# Reading nanobody swaps against a stress responsive barrel protein

Target, a stress responsive alpha/beta barrel protein from Actinomycetes: MVTHTLVFAFPADMTDEDRAEFFREGSALVLGTGFAETYRHWPHVPLTDAVGQVLAPVFTPSAMAQVECRDFAAMRRLFAHPSLAAFVGRWQSRFPYQAVSVNTGPAQPE

Starting nanobody: QVQLVESGGGLVQPGRSLRLSCAASGYTGTPLVMAWYRQAPGKQRELVASISIEGITYYADSVKGRFTISRDNGKNTVYLQMNSLKPEDTAVYYCNVELGQYWGQGTQVTVSS

Structure prediction before any mutation:
């Protein structure tokens, strides 16, 4: 199993209802490709008030998602899937969100 | 500080050709997917073409047979050869890397008689 982890920064005008739609649509599409084994997402839980936000970092996290694939070959097929590219275009038109990602291999034993 | 810089846009007559290029500077490694999108005023941003690190391509039906996407992995650069341009190809063309993680500022393509 290999993992694609995404951290999103959603614009302020993207409501909780819009974010839920984004993840519902994205999850169905990602799993529907047959190249992803799991799709999970979580909202960011701030542990501090606005102190870090007063320093105004360029990237303020809103949520995280994780996609597991059988191997990196399946992950490459997932990322090349035109339905995902189309999904990105539609949602960027509505809400210009930011995302960063990391790809990791199998978890190391404890 | 990843920067995507598009070039090659302009004003051309119908039937002419343009070649867009986009270099990804500051990007570590080789992008898994690079793509061209376009957006006309009042329309959604649509996928035009994409190319994977392994060279697997996709084209929107409206551009098949007229547009060719290619990439140079040594330069982290993606190209769009646009032949037989039509007025409906008029849009701002955006370079994208990694499924929307990095976008260029766009280059205007205008096709008018």
């Amino acid at each position: 199993m290999v993992t694609h982890t995404l951290v999103f920064a959603f614009p302020a005008d993207m409501t909780d209802e819009d974010r839920a739609e984004f993840f519902r649509e994205g999850s169905a599409l990602v799993l529907g490709t047959g190249f992803a084994e799991t799709y999970r997402h979580w909202p960011h839980v701030p542990l501090t008030d606005a102190v870090g936000q007063v320093l105004a970092p360029v990237f303020t996290p809103s949520a995280m998602a994780q996609v597991e694939c059988r191997d990196f070959a399946a992950m490459r097929r997932l990322f090349a899937h035109p339905s995902l590219a189309a999904f990105v275009g539609r949602w960027q038109s509505r809400f210009p969100y930011q995302a960063v990602s990391v790809n990791t291999g199998p978890a190391q034993p404890e | 500080q990843v920067q995507l810089v598009e070039s090659g846009g302009g004003l051309v007559q119908p039937g002419r050709s343009l070649r867009l290029s986009c270099a990804a500077s500051g990007y570590t490694g080789t992008p898994l997917v690079m793509a061209w999108y376009r957006q006309a005023p009042g329309k959604q941003r649509e996928l035009v073409a994409s190319i994977s690190i392994e060279g697997i391509t996709y084209y929107a039906d409206s551009v098949k047979g007229r547009f060719t996407i290619s990439r140079d992995n040594g330069k982290n650069t993606v190209y769009l050869q646009m032949n037989s341009l039509k007025p409906e190809d008029t849009a701002v063309y955006y370079c994208n890397v990694e499924l929307g993680q990095y976008w260029g500022q766009g280059t205007q393509v205008t096709v008018s008689s």

The site is a largely helical stretch of the target from Arg76 to Arg94, plus the strand around Ala99. Initially, binder Leu32 and Leu99 rest on target Phe79, framework Tyr37 and Leu47 meet target Ala85, and binder Gln101 hydrogen-bonds to target Ser101.

All structures and outcomes here are computed, not measured, so any predicted effect on binding may be mistaken. Numbering is sequential along each chain, without an antibody scheme. Swaps are always in the binder, and each candidate is built on the running best and compared with it.

## Candidate 1

Problem: How does V33L/L99W/Q101N fare?

Solution: It scores far below the starting design. No reliable pose emerges to replace Leu99's packing on target Phe79 and Ala85 or Gln101's hydrogen bonds. No single swap can be blamed.

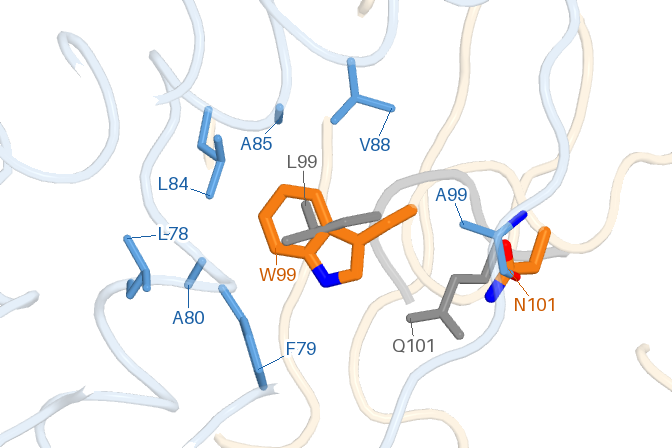
L99W/Q101N near target Phe79, Ala85 and Ala99, with old side chains gray, new ones orange and target residues blue. Each close-up shows one of several predicted models, with close polar atoms joined by dashes; the text goes by what most predictions agree on, which may be fewer bonds.

## Candidate 2

Problem: What does E54D/L99W/G100Y do?

Solution: It scores above the start and becomes the running best. In CDR2, the shorter Asp54 turns a glancing contact with target Arg76 into a salt bridge. In CDR3, Trp99 hydrogen-bonds to the backbone of target Phe79 and packs on Ala85 and Val88, while Tyr100 reaches target Leu6 and Ala99. Any of these may contribute.

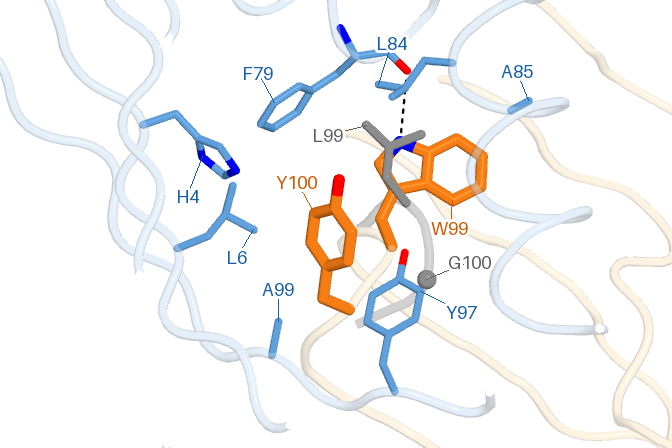
L99W/G100Y beside target Leu6, Phe79, Ala85 and Ala99.

## Candidate 3

Problem: Where does T30V/W99Y/Y100P/Q101R land?

Solution: Far below the running best, with no dependable pose. Three contacting CDR3 residues change together. Proline restricts the backbone and may distort the loop, but its effect is not isolated.

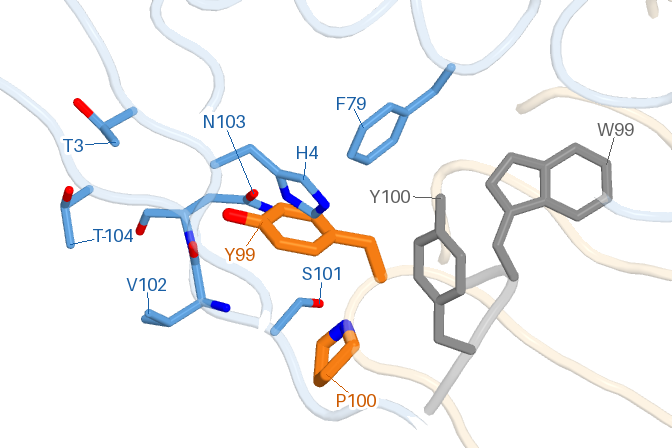
W99Y/Y100P laid onto the earlier pose, near target His4, Phe79 and Ser101.

## Candidate 4

Problem: What follows from I53F/Y100M/Q101I?

Solution: The candidate scores below the running best. The pose shifts, and neither Phe53 nor Met100 holds a steady contact. Ile101 packs on target Ala99 and Val100, but its hydrocarbon side chain cannot replace glutamine's hydrogen bonds.

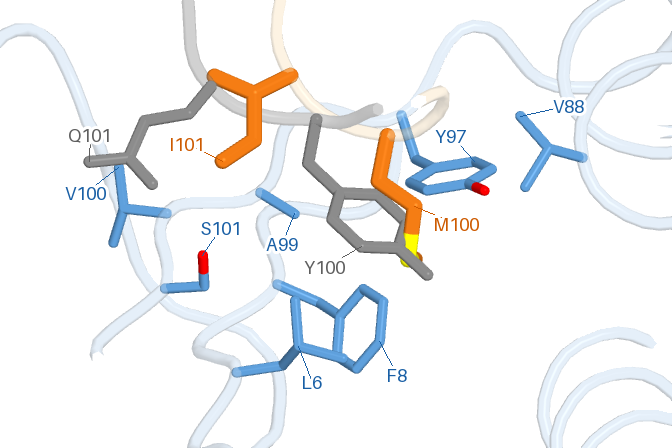
Y100M/Q101I beside target Leu6, Ala99, Val100 and Ser101.

## Candidate 5

Problem: How does S52W/I56K/Q101V compare?

Solution: It scores far below the running best, and its placement is uncertain. Binder Ser52 and Ile56 both lay against target Ala80, where a bulky ring or a charge may fit poorly. Valine also removes Gln101's polar tip.

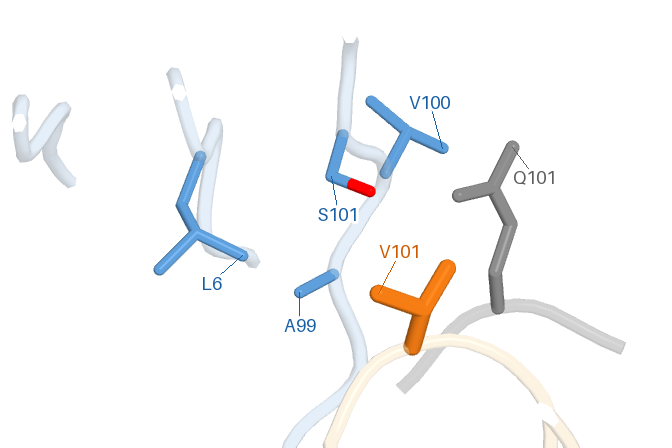
Q101V beside target Ala99, Val100 and Ser101.

## Candidate 6

Problem: What happens with S50R/I53R/I56V/E98T?

Solution: The result falls far below the running best, without a trustworthy pose. Ser50 and Ile53 only grazed target Ala85 and Arg76. Two long, positive arginines could crowd the helices or repel target Arg76.

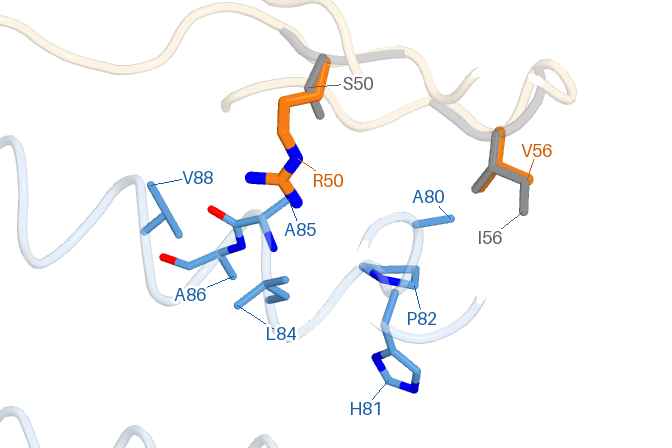
S50R/I56V laid onto the earlier pose, near target Ala80, Pro82 and Ala85.

## Candidate 7

Problem: How does L32G/S52P/Y100P/Q101M fare?

Solution: It scores far below the running best and finds no convincing pose. Glycine removes the CDR1 side chain that covered target Phe79, and two prolines constrain the other loops. Their separate costs are unknown.

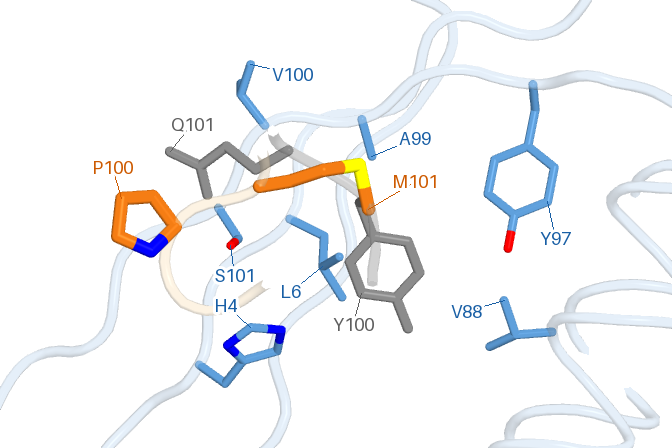
Y100P/Q101M laid onto the earlier pose, near target Leu6, Ala99 and Ser101.

## Candidate 8

Problem: What does V33N/Y100G/Q101N do?

Solution: It scores level with the running best, which stays. Asn33 loses valine's contact with target Phe79, and Gly100 gives up tyrosine's packing. Perhaps in compensation, Asn101 hydrogen-bonds to the backbone of target Val100, and Trp99 gains packing on target Phe79 and Leu84.

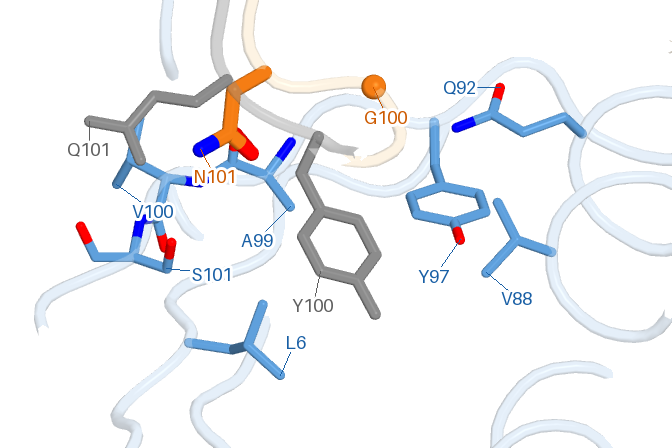
Y100G/Q101N beside target Leu6, Ala99 and Val100.

## Candidate 9

Problem: Where does S50N/S52P/D54Q/Q101S land?

Solution: Below the running best. Neutral Gln54 cannot keep the salt bridge to target Arg76, and the pose shifts, with Pro52 on target Ala85 rather than Ala80. Binder Ser101 still hydrogen-bonds to target Ser101, so the CDR2 changes are plausible suspects.

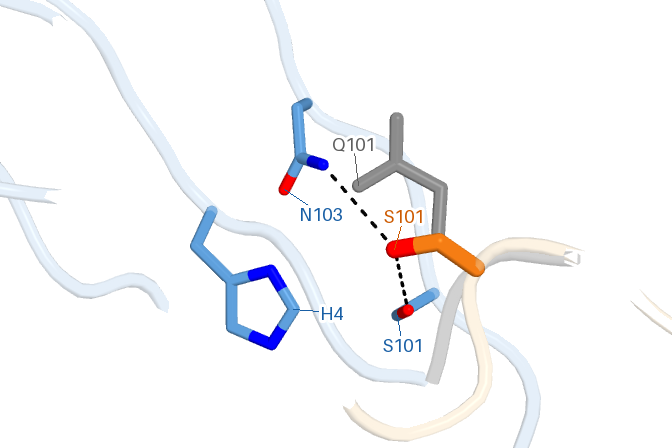
Q101S near target His4, Ser101 and Asn103, with the old binder laid onto the new pose.

## Candidate 10

Problem: What follows from S50E/D54R/E98R?

Solution: The candidate scores far below the running best, with no reliable pose. Arginine replaces the acidic partner of target Arg76, so repulsion is a reasonable guess, though two other charges also change.

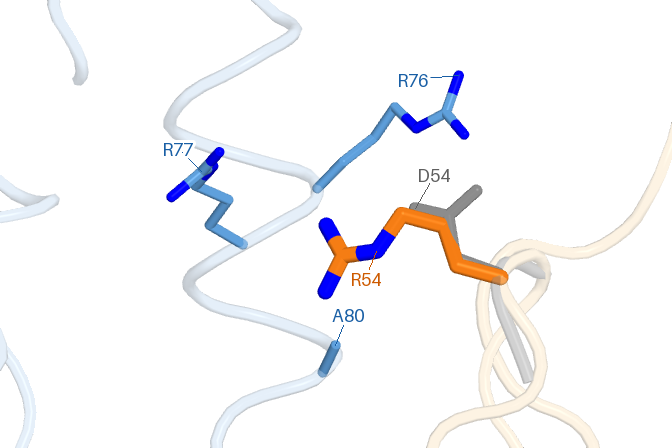
D54R laid onto the earlier pose, near target Arg76, Arg77 and Ala80.

## Candidate 11

Problem: How does L32F/I56V/Y58F compare?

Solution: It scores below the running best. Phe32 adds contact with target Arg76, Val56 moves from target Ala80 to Pro82, and Phe58 keeps tyrosine's partners. Binder Val33 loses its packing on target Phe79, but the contacts offer no clear explanation.

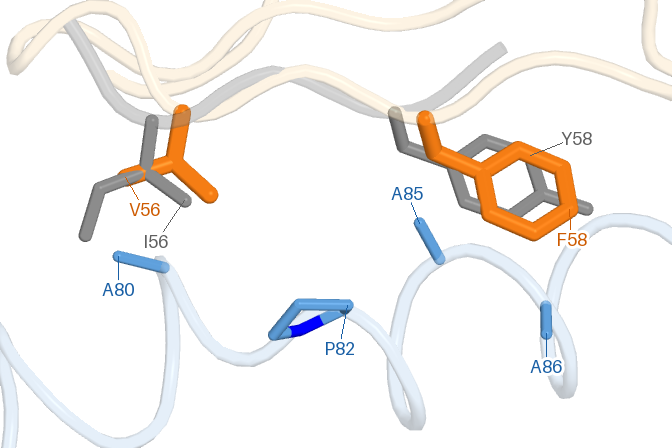
Y58F/I56V beside target Ala80, Pro82, Ala85 and Ala86.

## Candidate 12

Problem: What happens with E98D/W99Y/Q101N?

Solution: It scores far above the running best and replaces it. Tyr99 keeps the hydrogen bond to target Phe79 and packs on Phe79, Leu84, Ala85 and Val88. Asn101 lies against target Gln98, while Asp98 has no steady partner. The pose shifts, and framework Tyr37 regains its backbone hydrogen bond to target Ala85. The gain may reflect this reseating as a whole.

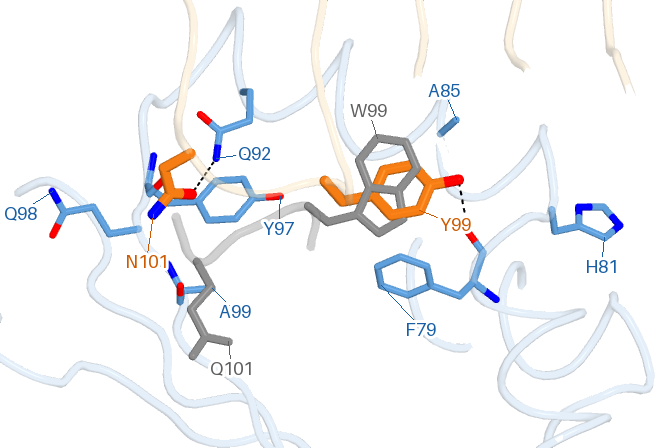
W99Y/Q101N beside target Phe79, Ala85 and Gln98.

## Candidate 13

Problem: How does G29D/V33L/I56E/Y99W fare?

Solution: It roughly ties the running best and is not carried forward. Leu33 reaches target Ala80, and Trp99 keeps most of tyrosine's contacts, losing target Ala85. Neither new acid engages the target steadily.

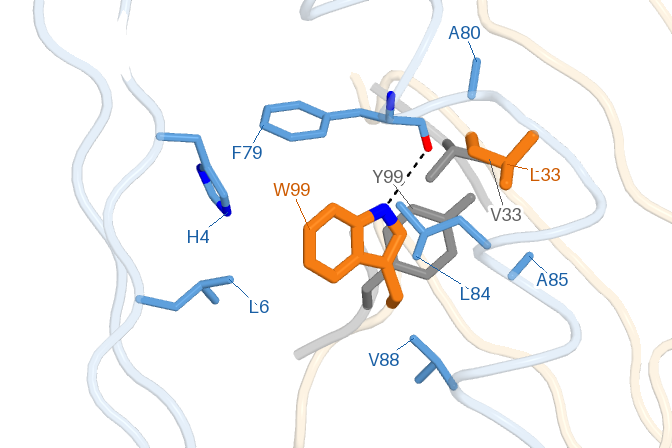
Y99W/V33L beside target Phe79, Ala80, Leu84 and Val88.

## Candidate 14

Problem: What does P31F/I56Y/D98E/Y99F do?

Solution: It scores far below the running best, with no dependable pose. Phenylalanine lacks the hydroxyl available for bonding to target Phe79. The other three positions had no steady contacts, but could still shape the loops.

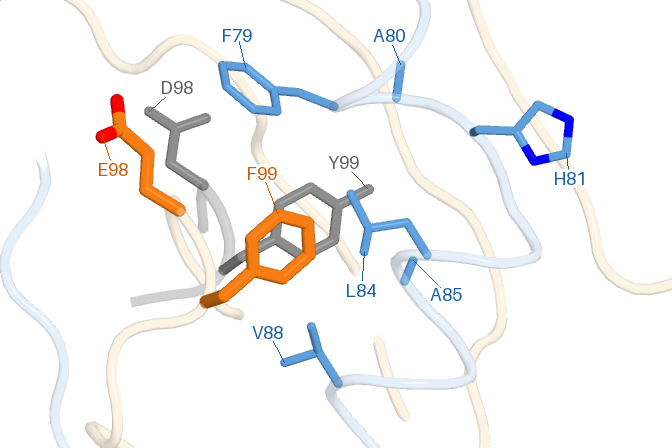
Y99F/D98E beside target Phe79, Leu84 and Ala85.

## Candidate 15

Problem: Where does I56E/Y99L/N101Q land?

Solution: Far below the running best. Leu99 packs on target Phe79, Leu84 and Ala85 but loses the hydrogen bond, and Gln101 reaches target Ser101. Tyr100 engages target His4, Leu6 and Ala99, while framework Gln44 and Arg45 lose contacts with target Arg90 and Ser93. CDR3 may be gaining at the framework's expense.

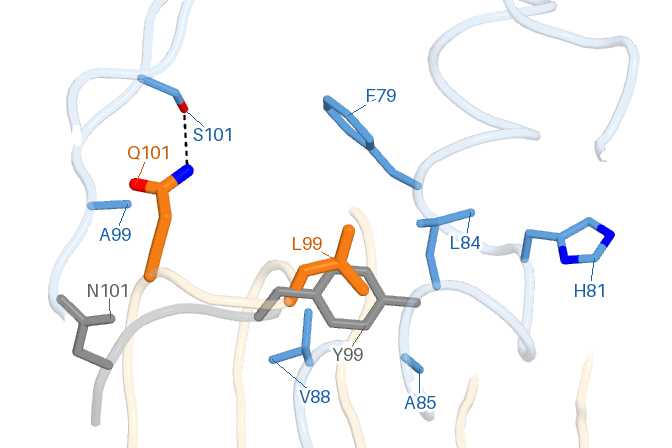
Y99L/N101Q beside target Phe79, Leu84, Ala85 and Ser101.

## Candidate 16

Problem: What follows from S52N/Y100P/N101R?

Solution: The candidate scores far below the running best and cannot be placed reliably. Tyr100 had no steady contact to lose, so proline may act through loop shape. Arginine may also be too large where Asn101 met target Gln98.

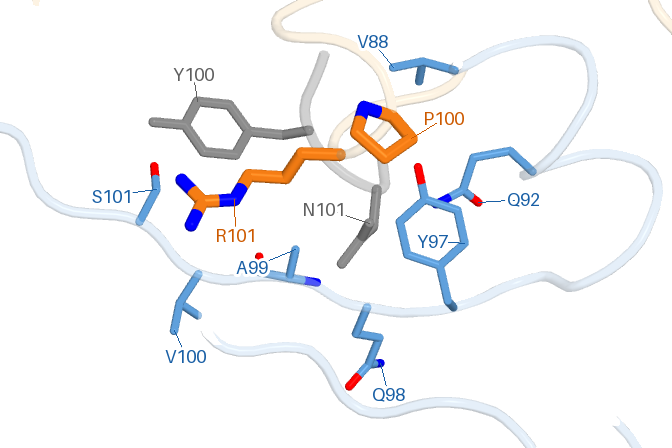
N101R/Y100P laid onto the earlier pose, near target Tyr97, Gln98 and Ala99.

## Candidate 17

Problem: How does V33D/Y99F/N101T compare?

Solution: It scores far below the running best, without a convincing pose. Asp33 puts a charge near the nonpolar ring of target Phe79, which may be costly. Phe99 again comes with other swaps, leaving its role unresolved.

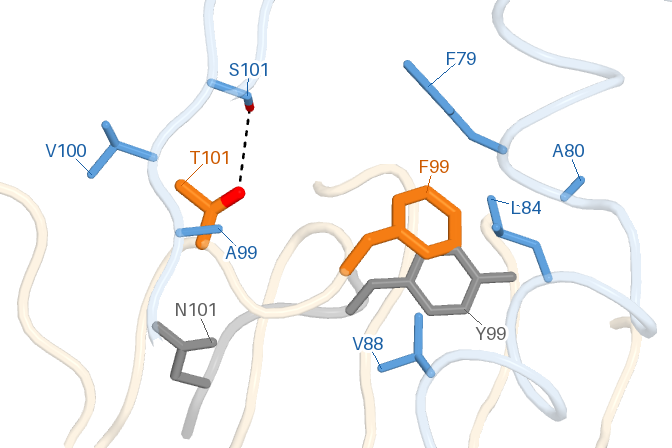
Y99F/N101T beside target Phe79, Leu84 and Ala99.

## Candidate 18

Problem: What happens with V33L/Y99L/Y100S/N101Q?

Solution: It scores above the running best and takes over. Leu33 packs on target Ala80, Leu99 covers target Phe79, Leu84 and Ala85, and Gln101 hydrogen-bonds to the backbone of target Ala99. Ser100 only brushes target Val88.

Candidate 15 shares Y99L/N101Q, so the difference lies in having Leu33, Ser100 and Ile56. One reading is that a small residue at 100 lets this version of CDR3 settle while the framework stays engaged.

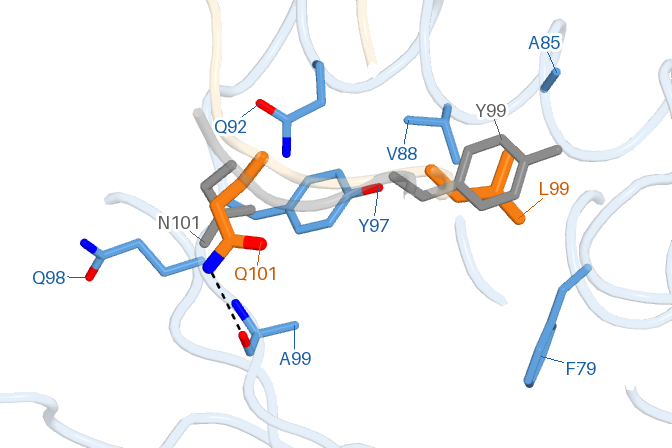
Y99L/N101Q beside target Phe79, Ala85, Gln98 and Ala99.

## Candidate 19

Problem: How does L33M/S52P/Y58L fare?

Solution: It scores far below the running best, with no trustworthy pose. The swaps alter Leu33, which met target Ala80, and Tyr58, which met target Pro82. Pro52 may also strain CDR2, though it allowed a pose in candidate 9.

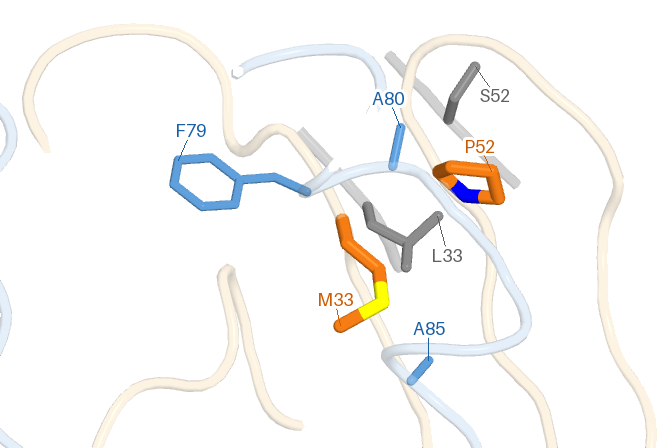
L33M/S52P beside target Phe79, Ala80 and Ala85.

## What this target wants

Candidate 18 is the overall best and scores far above the start, with a confidently predicted interface.

Final nanobody: QVQLVESGGGLVQPGRSLRLSCAASGYTGTPLLMAWYRQAPGKQRELVASISIDGITYYADSVKGRFTISRDNGKNTVYLQMNSLKPEDTAVYYCNVDLSQYWGQGTQVTVSS

Its net swaps are V33L/E54D/E98D/G100S, as positions 99 and 101 have returned to their starting residues.

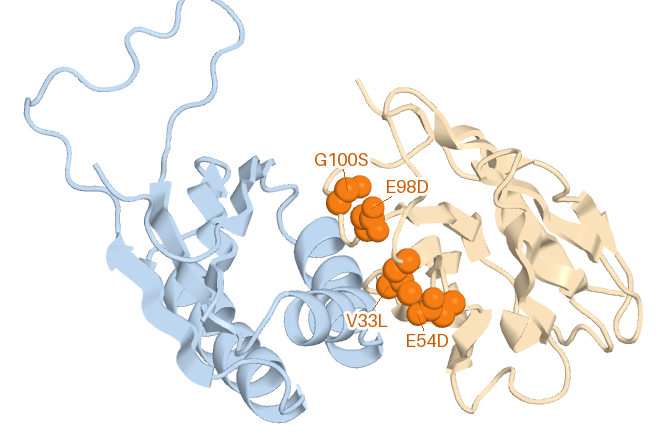
The final complex, with the target pale blue, the binder pale orange and side chains that differ from the start as orange spheres.

The predictions favor nonpolar cover for the target's helical patch: binder Leu32 on target Arg76 and Phe79, Leu33 on Ala80, and Tyr58 on Pro82. Binder position 99 can cover target Phe79, Leu84 and Ala85 with leucine or tyrosine, and tryptophan also fits, depending on the neighboring residues. At 101, they favor glutamine or asparagine against the target strand. Position 100 can be small, and Asp54 is retained, although its salt bridge is absent from the final interface.

The framework carries much of the modelled contact. Binder Tyr37, Gln44, Arg45, Leu47 and Trp103 line target Pro82 to Arg94, supplying packing and several hydrogen bonds, so loop swaps should preserve their seating.

The predictions disfavor candidates with proline at 52 or 100, phenylalanine at 99, or added positive charges in CDR2 or CDR3. Each appears only alongside other swaps, so these are cautions rather than isolated effects.